Substitutions in an antibody Fv against a Roseovarius indicus protein

The target is a carboxymuconolactone decarboxylase family protein from Roseovarius indicus.

Target sequence: MSEKHDAGMAVRRRVLGEAHVDRAEAAKTPLDAPFQEMITEGAWGTVWASDAISLRERSMLTLALLAATGNFEEIPMHIRATARTGASARDVAEAFQHVAV

Starting Fv, with the heavy and light chains each numbered sequentially: VH: QVQLQQPGAELVRPGASVKLSCKASGYTLEEAYINWFKQRPDQGLEWIGRIILEYGVAHYNQKFKDKAILTVDRSSSTAYMQLSSLTSEDSAVYYCTRTGSYFFPFFPFGYWGQGTSVTVSS VL: DVVMTQTPLSLPVSLGDQASISCRSSQTLLHIIFGNNLHWYLQKPGQSPKLLIYKVSNRLSGVPDRFSGSGSGTDFTLKISRVEAEDLGVYFCSQNLNRTPTFGGGTKLEIK

A model of the two together, with the target as the first chain:
Amino acid sequence: MSEKHDAGMAVRRRVLGEAHVDRAEAAKTPLDAPFQEMITEGAWGTVWASDAISLRERSMLTLALLAATGNFEEIPMHIRATARTGASARDVAEAFQHVAV
Amino acid sequence: QVQLQQPGAELVRPGASVKLSCKASGYTLEEAYINWFKQRPDQGLEWIGRIILEYGVAHYNQKFKDKAILTVDRSSSTAYMQLSSLTSEDSAVYYCTRTGSYFFPFFPFGYWGQGTSVTVSS
Amino acid sequence: DVVMTQTPLSLPVSLGDQASISCRSSQTLLHIIFGNNLHWYLQKPGQSPKLLIYKVSNRLSGVPDRFSGSGSGTDFTLKISRVEAEDLGVYFCSQNLNRTPTFGGGTKLEIK
């Protein structure tokens, strides 16, 4: 396991929750595995693992980007993640207001 | 084994609607994406949209947003695509695909249904 | 949408020949983190497409080593070093970098 993998998995579990990640890992197939590894290292281990901004700020940015790009199908998962990242309902409302301008 | 079951053929009249099914057999993956593709004999594959099985929220290719409605029935692990106001341009084979959990649009489509051939004729 | 252009549209061969299929995209497929987002599929008559190669050159398990992919940016190539009967069908290149997947028009590999 690479250092990026371990860091990525740790932050993925913190943001999405242990139970969610356990279900996803249990459902992983051999065909899925290389693609899920790309996301664990590239998205989680490279971007989300950086402490340059807080997990709260990353949640707000992610929700705003998903809304602005019309990728609404991922919004519910990231709304649930706010319980772990610390983004409040007020924070989410502010992020979406920024998209509207 | 992950399998996607689609009915083989549908014959429908112009102006009607059809609802195509895609049943995932075996293991239930609520976080999986089901994607839909259209293939006409003289053309390649066109992406219609995708839907997350867990939340039932869909994302559409703009070209198909007024043609297709994607839904899911989680209890039966079945995704549906309803095509409306059918014309001869809708005659095609329609495929569903499934990718693993946490699929981003970067990844290829590894699991394919066998396709449903839709024929629109008067 | 990213336009994927394949050449040739039809590629007649004799068994044992080398075959080469070109794919060009209207935009770069290089992702700074994930690399080149170009995939190859084979569709045999009466069947659904099947993934052969992902991210330019990575063969899926069970795909023979006579298949090789190369290229970067906007220009990509699939080569088959010795064509066998099971290789016949239509080959597609595909990208899904920009959240709207697109496919090439296909190259039919067929016997002369």

All structures and binding outcomes here are computed predictions, not measurements.

The first design, heavy Tyr102Trp with heavy Phe104Tyr, shows essentially no change in predicted affinity. Tyr102 hydrogen-bonds to target Arg12 and rests against His20, whereas the larger tryptophan meets target Leu16, Trp44, Met77 and His78. Heavy Tyr104 keeps target Ile39 but loses Ala43. Gains and losses may cancel, and the starting Fv remains the incumbent.

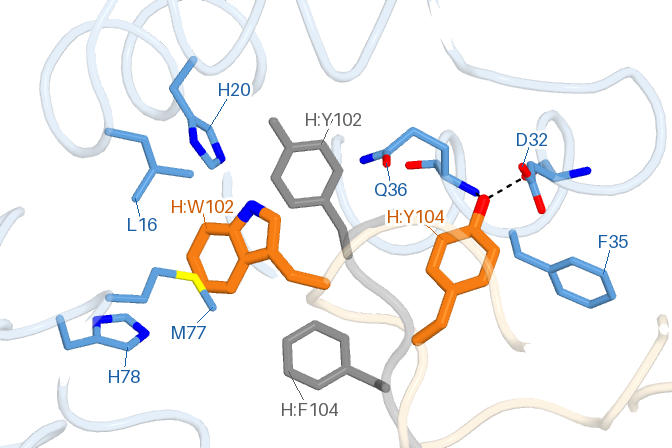
Heavy Tyr102Trp and Phe104Tyr near target Leu16, His20, Met77 and His78, with old side chains gray, new ones orange and target residues blue. Here and below, any dashes link polar atoms that lie close in one sampled model; the description keeps to bonds found in a majority of the models.

If heavy Tyr55Lys and Phe107Tyr are engineered in, the target is expected to find the Fv a looser partner. In the incumbent, Tyr55 lies against target Pro76, Met77 and Arg80, and heavy Phe107 against target Phe35 and Ile39. The variant cannot be placed reliably, but a positive charge beside arginine or a hydroxyl on a nonpolar surface could be costly.

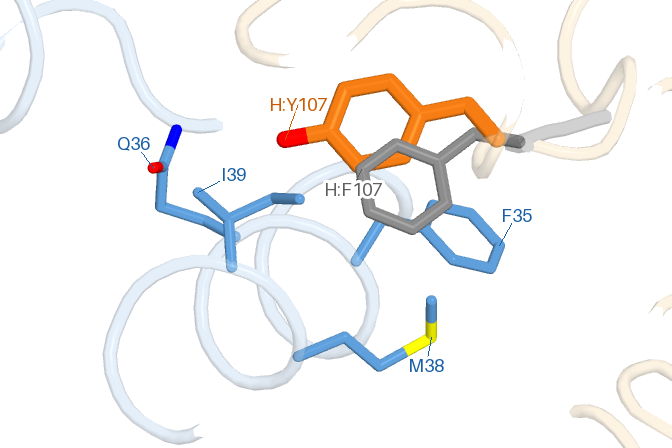
Heavy Phe107Tyr with target Phe35, Gln36, Met38 and Ile39.

After heavy Val57Thr and Gly110Thr, the Fv likely binds far more loosely. Val57 originally touches target Glu73, while Gly110 only grazes target Leu31. No dependable model of the new complex emerges, and these modest contacts do not explain so large a loss.

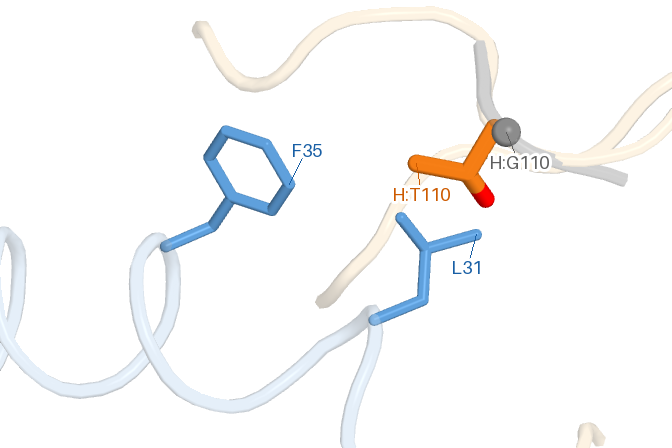
Heavy Gly110Thr, laid onto the earlier pose, beside target Leu31 and Phe35.

If the Fv takes on heavy Tyr27Val and Ser101Ala, its engagement is predicted to be enhanced. Position 27 gives up a marginal contact with target Ala27, and position 101 still just brushes target Gln36. The benefit may be indirect: heavy Thr28 now meets target Ala27, heavy Glu30 meets target His20, and heavy Glu31 forms a salt bridge with target Arg12, although heavy Phe104 leaves target Ile39. Both substitutions enter the incumbent.

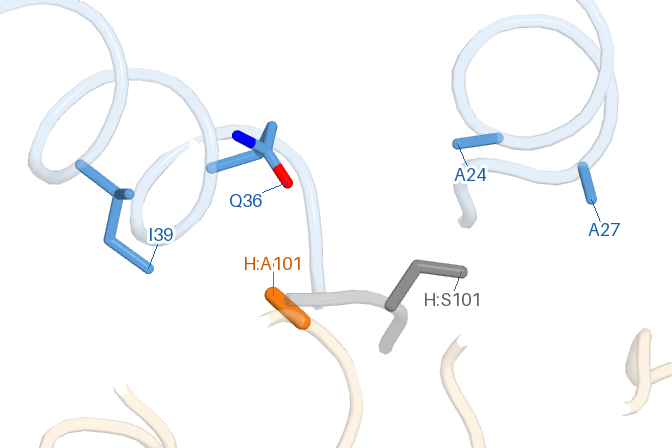
Heavy Ser101Ala with target Ala24, Ala27, Gln36 and Ile39.

Heavy Phe107His with light Arg99Leu is expected to leave the Fv less able to bind. Phe107 spans target Asp32, Phe35 and Ile39, but the more polar histidine retains only Phe35. Light Leu99 touches target Thr69 and Asn71 yet cannot replace the arginine's salt bridge to target Glu74. Either loss could account for the result.

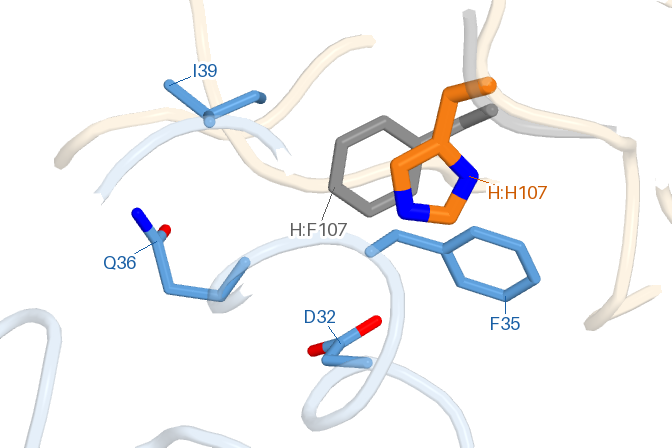
Heavy Phe107His with target Asp32, Phe35 and Ile39.

The computed interface for heavy Tyr33Phe with Pro108Gly is far worse than the incumbent's. Beforehand, Tyr33 skims target Glu73 and Glu74, and heavy Pro108 sits against target Phe35. The new binding mode is uncertain. Removing a hydroxyl near acidic residues may hurt, as may trading a rigid proline for flexible glycine.

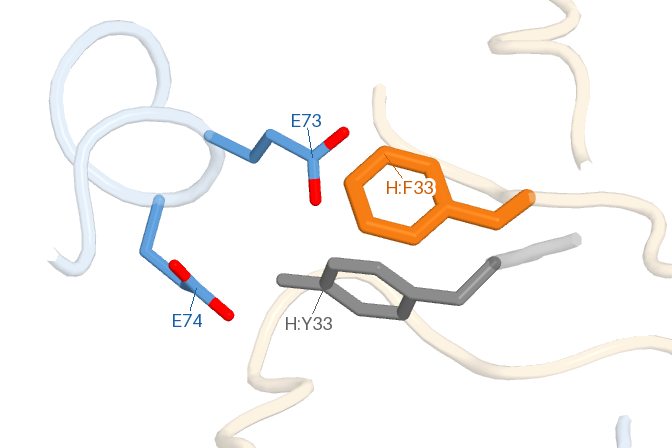
Heavy Tyr33Phe beside target Glu73 and Glu74.

Heavy His59Asn, modelled against the target, gives about the same affinity. Histidine hydrogen-bonds to target Asn71 and Glu73; asparagine keeps the bond to Glu73 and finds the backbone of target Gly70. One polar side chain apparently stands in for another, and the incumbent keeps its histidine.

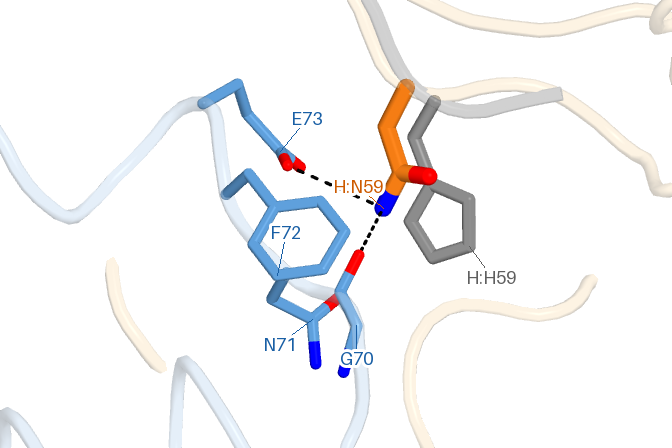
Heavy His59Asn with target Gly70, Asn71 and Glu73.

If heavy Phe103Glu is introduced, the target is predicted to find the Fv a tighter partner. Phenylalanine lies against target Ile39, Ala43 and Trp44. Glutamate instead forms a salt bridge with target Arg12, hydrogen-bonds to His20 and Trp44, and touches Leu16 and Met77. A carboxylate seems well suited to this cluster of positive charge and hydrogen-bond donors. Heavy Phe104 takes over target Ile39 and Ala43, and heavy Pro105 reaches target Glu74, while the recently gained contacts of heavy Thr28, Glu30 and Glu31 disappear. This design becomes the incumbent.

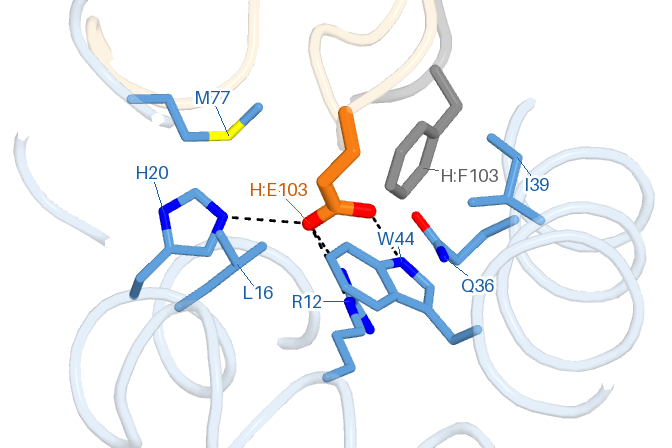
Heavy Phe103Glu among target Arg12, Leu16, His20 and Trp44, with the old binder laid onto the new pose.

After heavy Gly100Leu and Ala101Ser, the Fv is expected to bind more tightly. Where glycine scarcely reaches target Asp32, leucine fits against Leu31, Asp32 and Phe35. The restored serine only brushes target Gln36 and Ile39. Heavy Val27 and Leu29 gain contact with target Ala27, though losses elsewhere include a hydrogen bond from heavy Tyr55 to target Arg80. Added nonpolar packing is a plausible cause, but the substitutions are not tested separately. Both are carried forward.

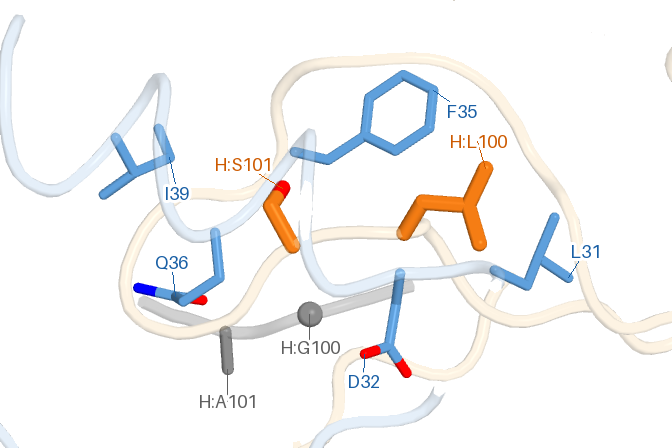
Heavy Gly100Leu and Ala101Ser near target Leu31, Asp32, Phe35 and Gln36, with the old binder laid onto the new pose.

If the Fv takes on heavy His59Phe and Phe104Ile, its predicted engagement is severely impaired. Phenylalanine cannot reproduce the histidine's hydrogen bond to target Asn71, and isoleucine removes the ring that covers target Ile39, Ala43 and Trp44. The changes tolerated earlier kept heavy position 59 polar and 104 aromatic. Either property may matter, though the variant has no trustworthy structure to confirm this.

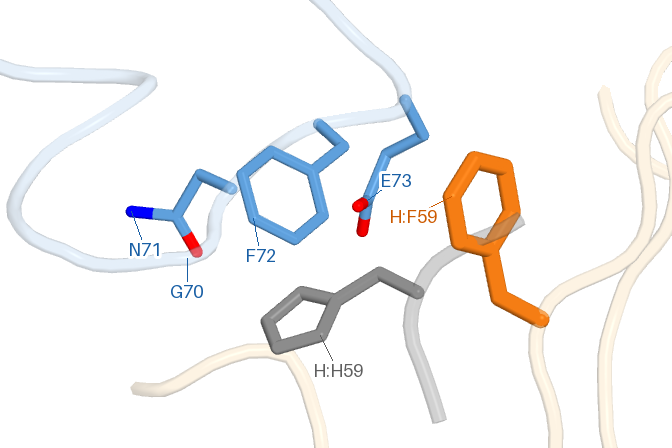
Heavy His59Phe with target Gly70, Asn71 and Glu73.

Heavy Phe107Leu with Tyr111Met is predicted to leave the Fv much less able to bind. Leucine keeps target Phe35 and Ile39 but loses Met38. Heavy Tyr111 hydrogen-bonds to target Thr29 and Asp32 and leans on Leu31, whereas methionine merely grazes Leu31. Heavy Val27 and Leu29 also lose contacts. Hydrophobic character alone appears insufficient at one or both substituted sites.

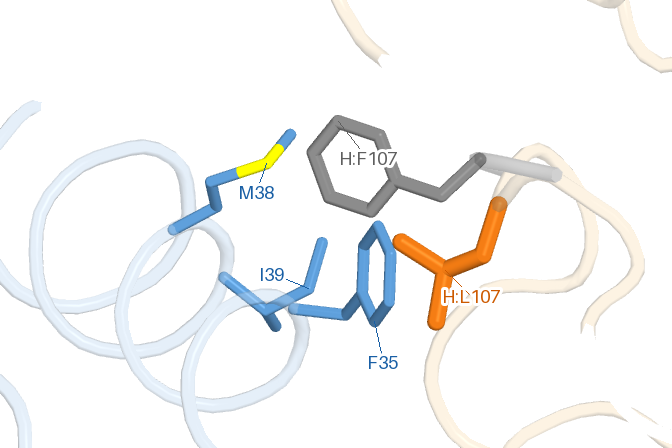
Heavy Phe107Leu with target Phe35, Met38 and Ile39.

The computed interface for the reversion heavy Val27Tyr is about equal to the incumbent's. Either side chain rests on target Ala27, suggesting that valine is not essential in this background. The incumbent retains it.

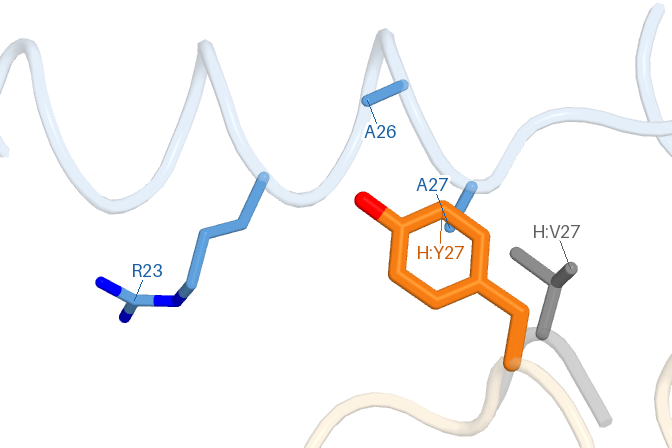
Heavy Val27Tyr beside target Arg23, Ala26 and Ala27.

Light Tyr54Leu with Arg99Tyr brings a large loss in predicted affinity. In the incumbent, the framework residue Tyr54 contacts target Phe35, while light Arg99 now hardly reaches target Asn71. Lost aromatic packing or a poorly accommodated new ring could be responsible, but the variant's placement is too doubtful to tell.

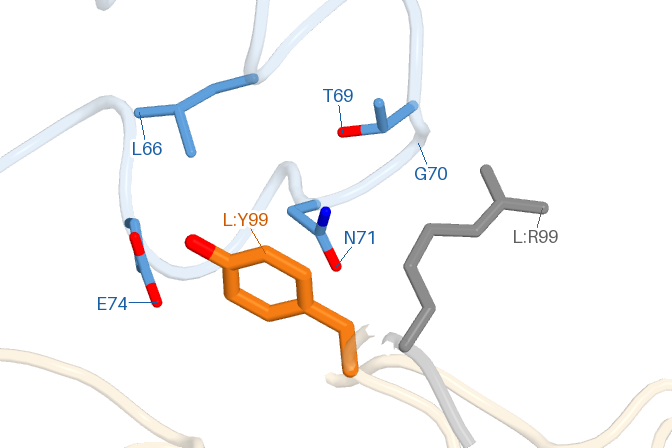
Light Arg99Tyr near target Thr69, Asn71 and Glu74.

If heavy Glu54Tyr and Tyr111Ser are engineered in, the Fv is expected to be a far looser partner. Tyrosine replaces the glutamate's salt bridge to target Arg80 with a hydrogen bond and packing. Heavy Ser111 loses the bonds to target Thr29 and Asp32, probably because its hydroxyl cannot reach as far, and only skims Leu31. Heavy Leu29 and His59 lose contacts too, so the cost may be shared.

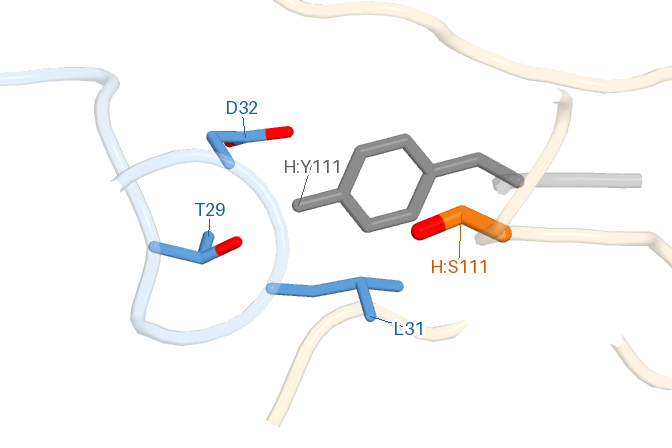
Heavy Tyr111Ser with target Thr29, Leu31 and Asp32.

After heavy Leu100Lys and Pro105Gly, the modelled Fv binds far more loosely. Lysine gains a salt bridge to target Asp32 and a hydrogen bond to the backbone of Ala27, but abandons Leu31 and Phe35. Glycine retains little of the proline's contact with target Glu74. The Fv shifts on the target, and its new polar contacts apparently fail to repay the lost packing or loop rigidity.

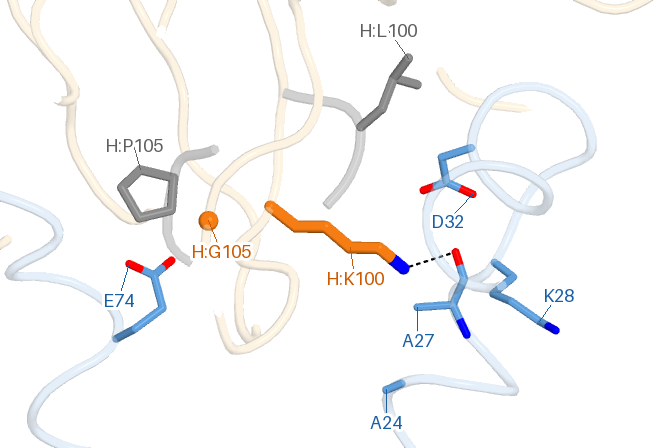
Heavy Leu100Lys and Pro105Gly near target Ala27, Asp32 and Glu74, with the old binder laid onto the new pose.

If the Fv takes on heavy Arg98Gly and light Leu60Phe, its engagement is predicted to be impaired. Phenylalanine adds target Phe35 to the leucine's contact with Leu31, but glycine forfeits the salt bridge to target Asp32, and heavy Tyr111 loses its hold on target Leu31. These losses seem to outweigh the added packing.

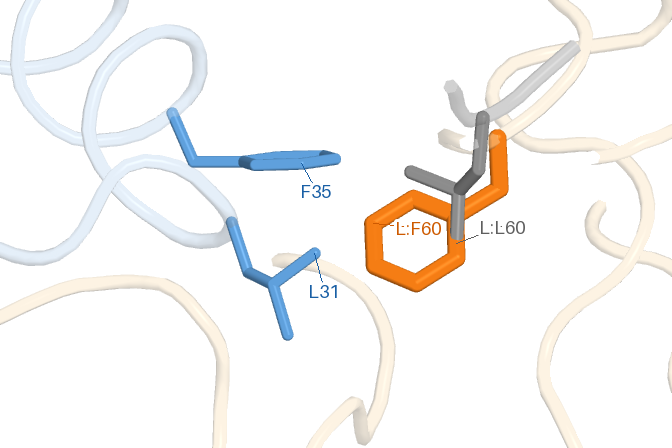
Light Leu60Phe beside target Leu31 and Phe35.

Heavy Gly110Gln with light Arg99Gln is expected to leave the Fv far less able to bind. Both sites previously make only glancing contact. Now Gln110 hydrogen-bonds to the backbone of target Leu31 and touches Phe35, while light Gln99 hydrogen-bonds to target Asn71. These gains do not explain the outcome. Heavy Val27 and Leu29 lose contacts, so bulk at heavy position 110 may disturb the fit, which would also agree with the threonine design.

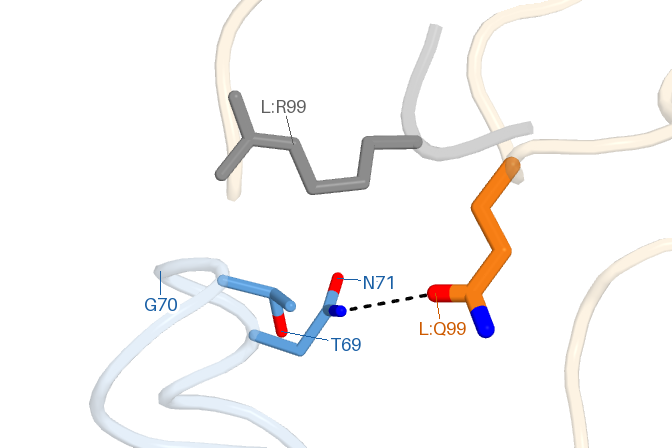
Light Arg99Gln with target Thr69, Gly70 and Asn71.

The computed interface for heavy Tyr55Phe with light Phe34Asp is far worse than the incumbent's. The heavy substitution removes a hydroxyl from the ring lying on target Pro76, Met77 and Arg80. The light one puts a charge where a ring meets nonpolar target Met38. The latter is chemically more drastic, but without a credible model of the complex the cause stays open.

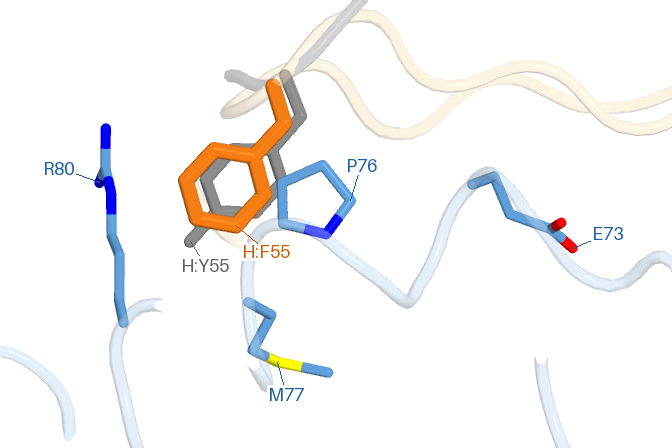
Heavy Tyr55Phe, laid onto the earlier pose, near target Pro76, Met77 and Arg80.

The best design overall carries heavy Tyr27Val, Gly100Leu and Phe103Glu, with heavy position 101 back at serine. Its interface is modelled with confidence, and it is predicted to bind far better than the starting Fv.

Its sequence is: VH: QVQLQQPGAELVRPGASVKLSCKASGVTLEEAYINWFKQRPDQGLEWIGRIILEYGVAHYNQKFKDKAILTVDRSSSTAYMQLSSLTSEDSAVYYCTRTLSYEFPFFPFGYWGQGTSVTVSS VL: DVVMTQTPLSLPVSLGDQASISCRSSQTLLHIIFGNNLHWYLQKPGQSPKLLIYKVSNRLSGVPDRFSGSGSGTDFTLKISRVEAEDLGVYFCSQNLNRTPTFGGGTKLEIK

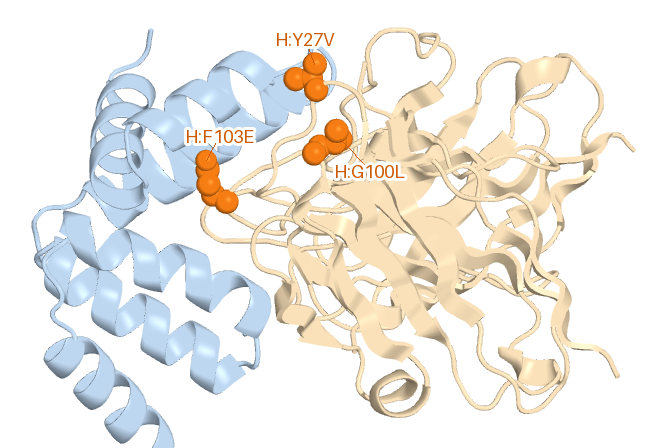
The whole final complex, with the target pale blue, the binder pale orange and the side chains that differ from the start as orange spheres.

Against this target, the predictions favor a third heavy-chain binding loop that combines well-placed charges with nonpolar packing. The clearest preference, isolated by a single substitution, is glutamate at heavy 103, facing target Arg12, His20 and Trp44. Paired substitutions suggest covering target Leu31, Phe35, Met38 and Ile39 with heavy Leu100 and the aromatic rings of heavy Phe104, heavy Phe107, light Phe34 and light Tyr54. They also favor heavy Arg98 and Tyr111 as partners for target Asp32, and heavy Glu54 and Tyr55 beside target Arg80. Heavy 59 accepts histidine or asparagine, and heavy 27 valine or tyrosine.

The predictions disfavor polar or charged replacements on the nonpolar patch, glycine in place of heavy Pro105 or Pro108, and added bulk at heavy Gly110. Each of these cautions rests on paired substitutions, so it is less certain for any one position.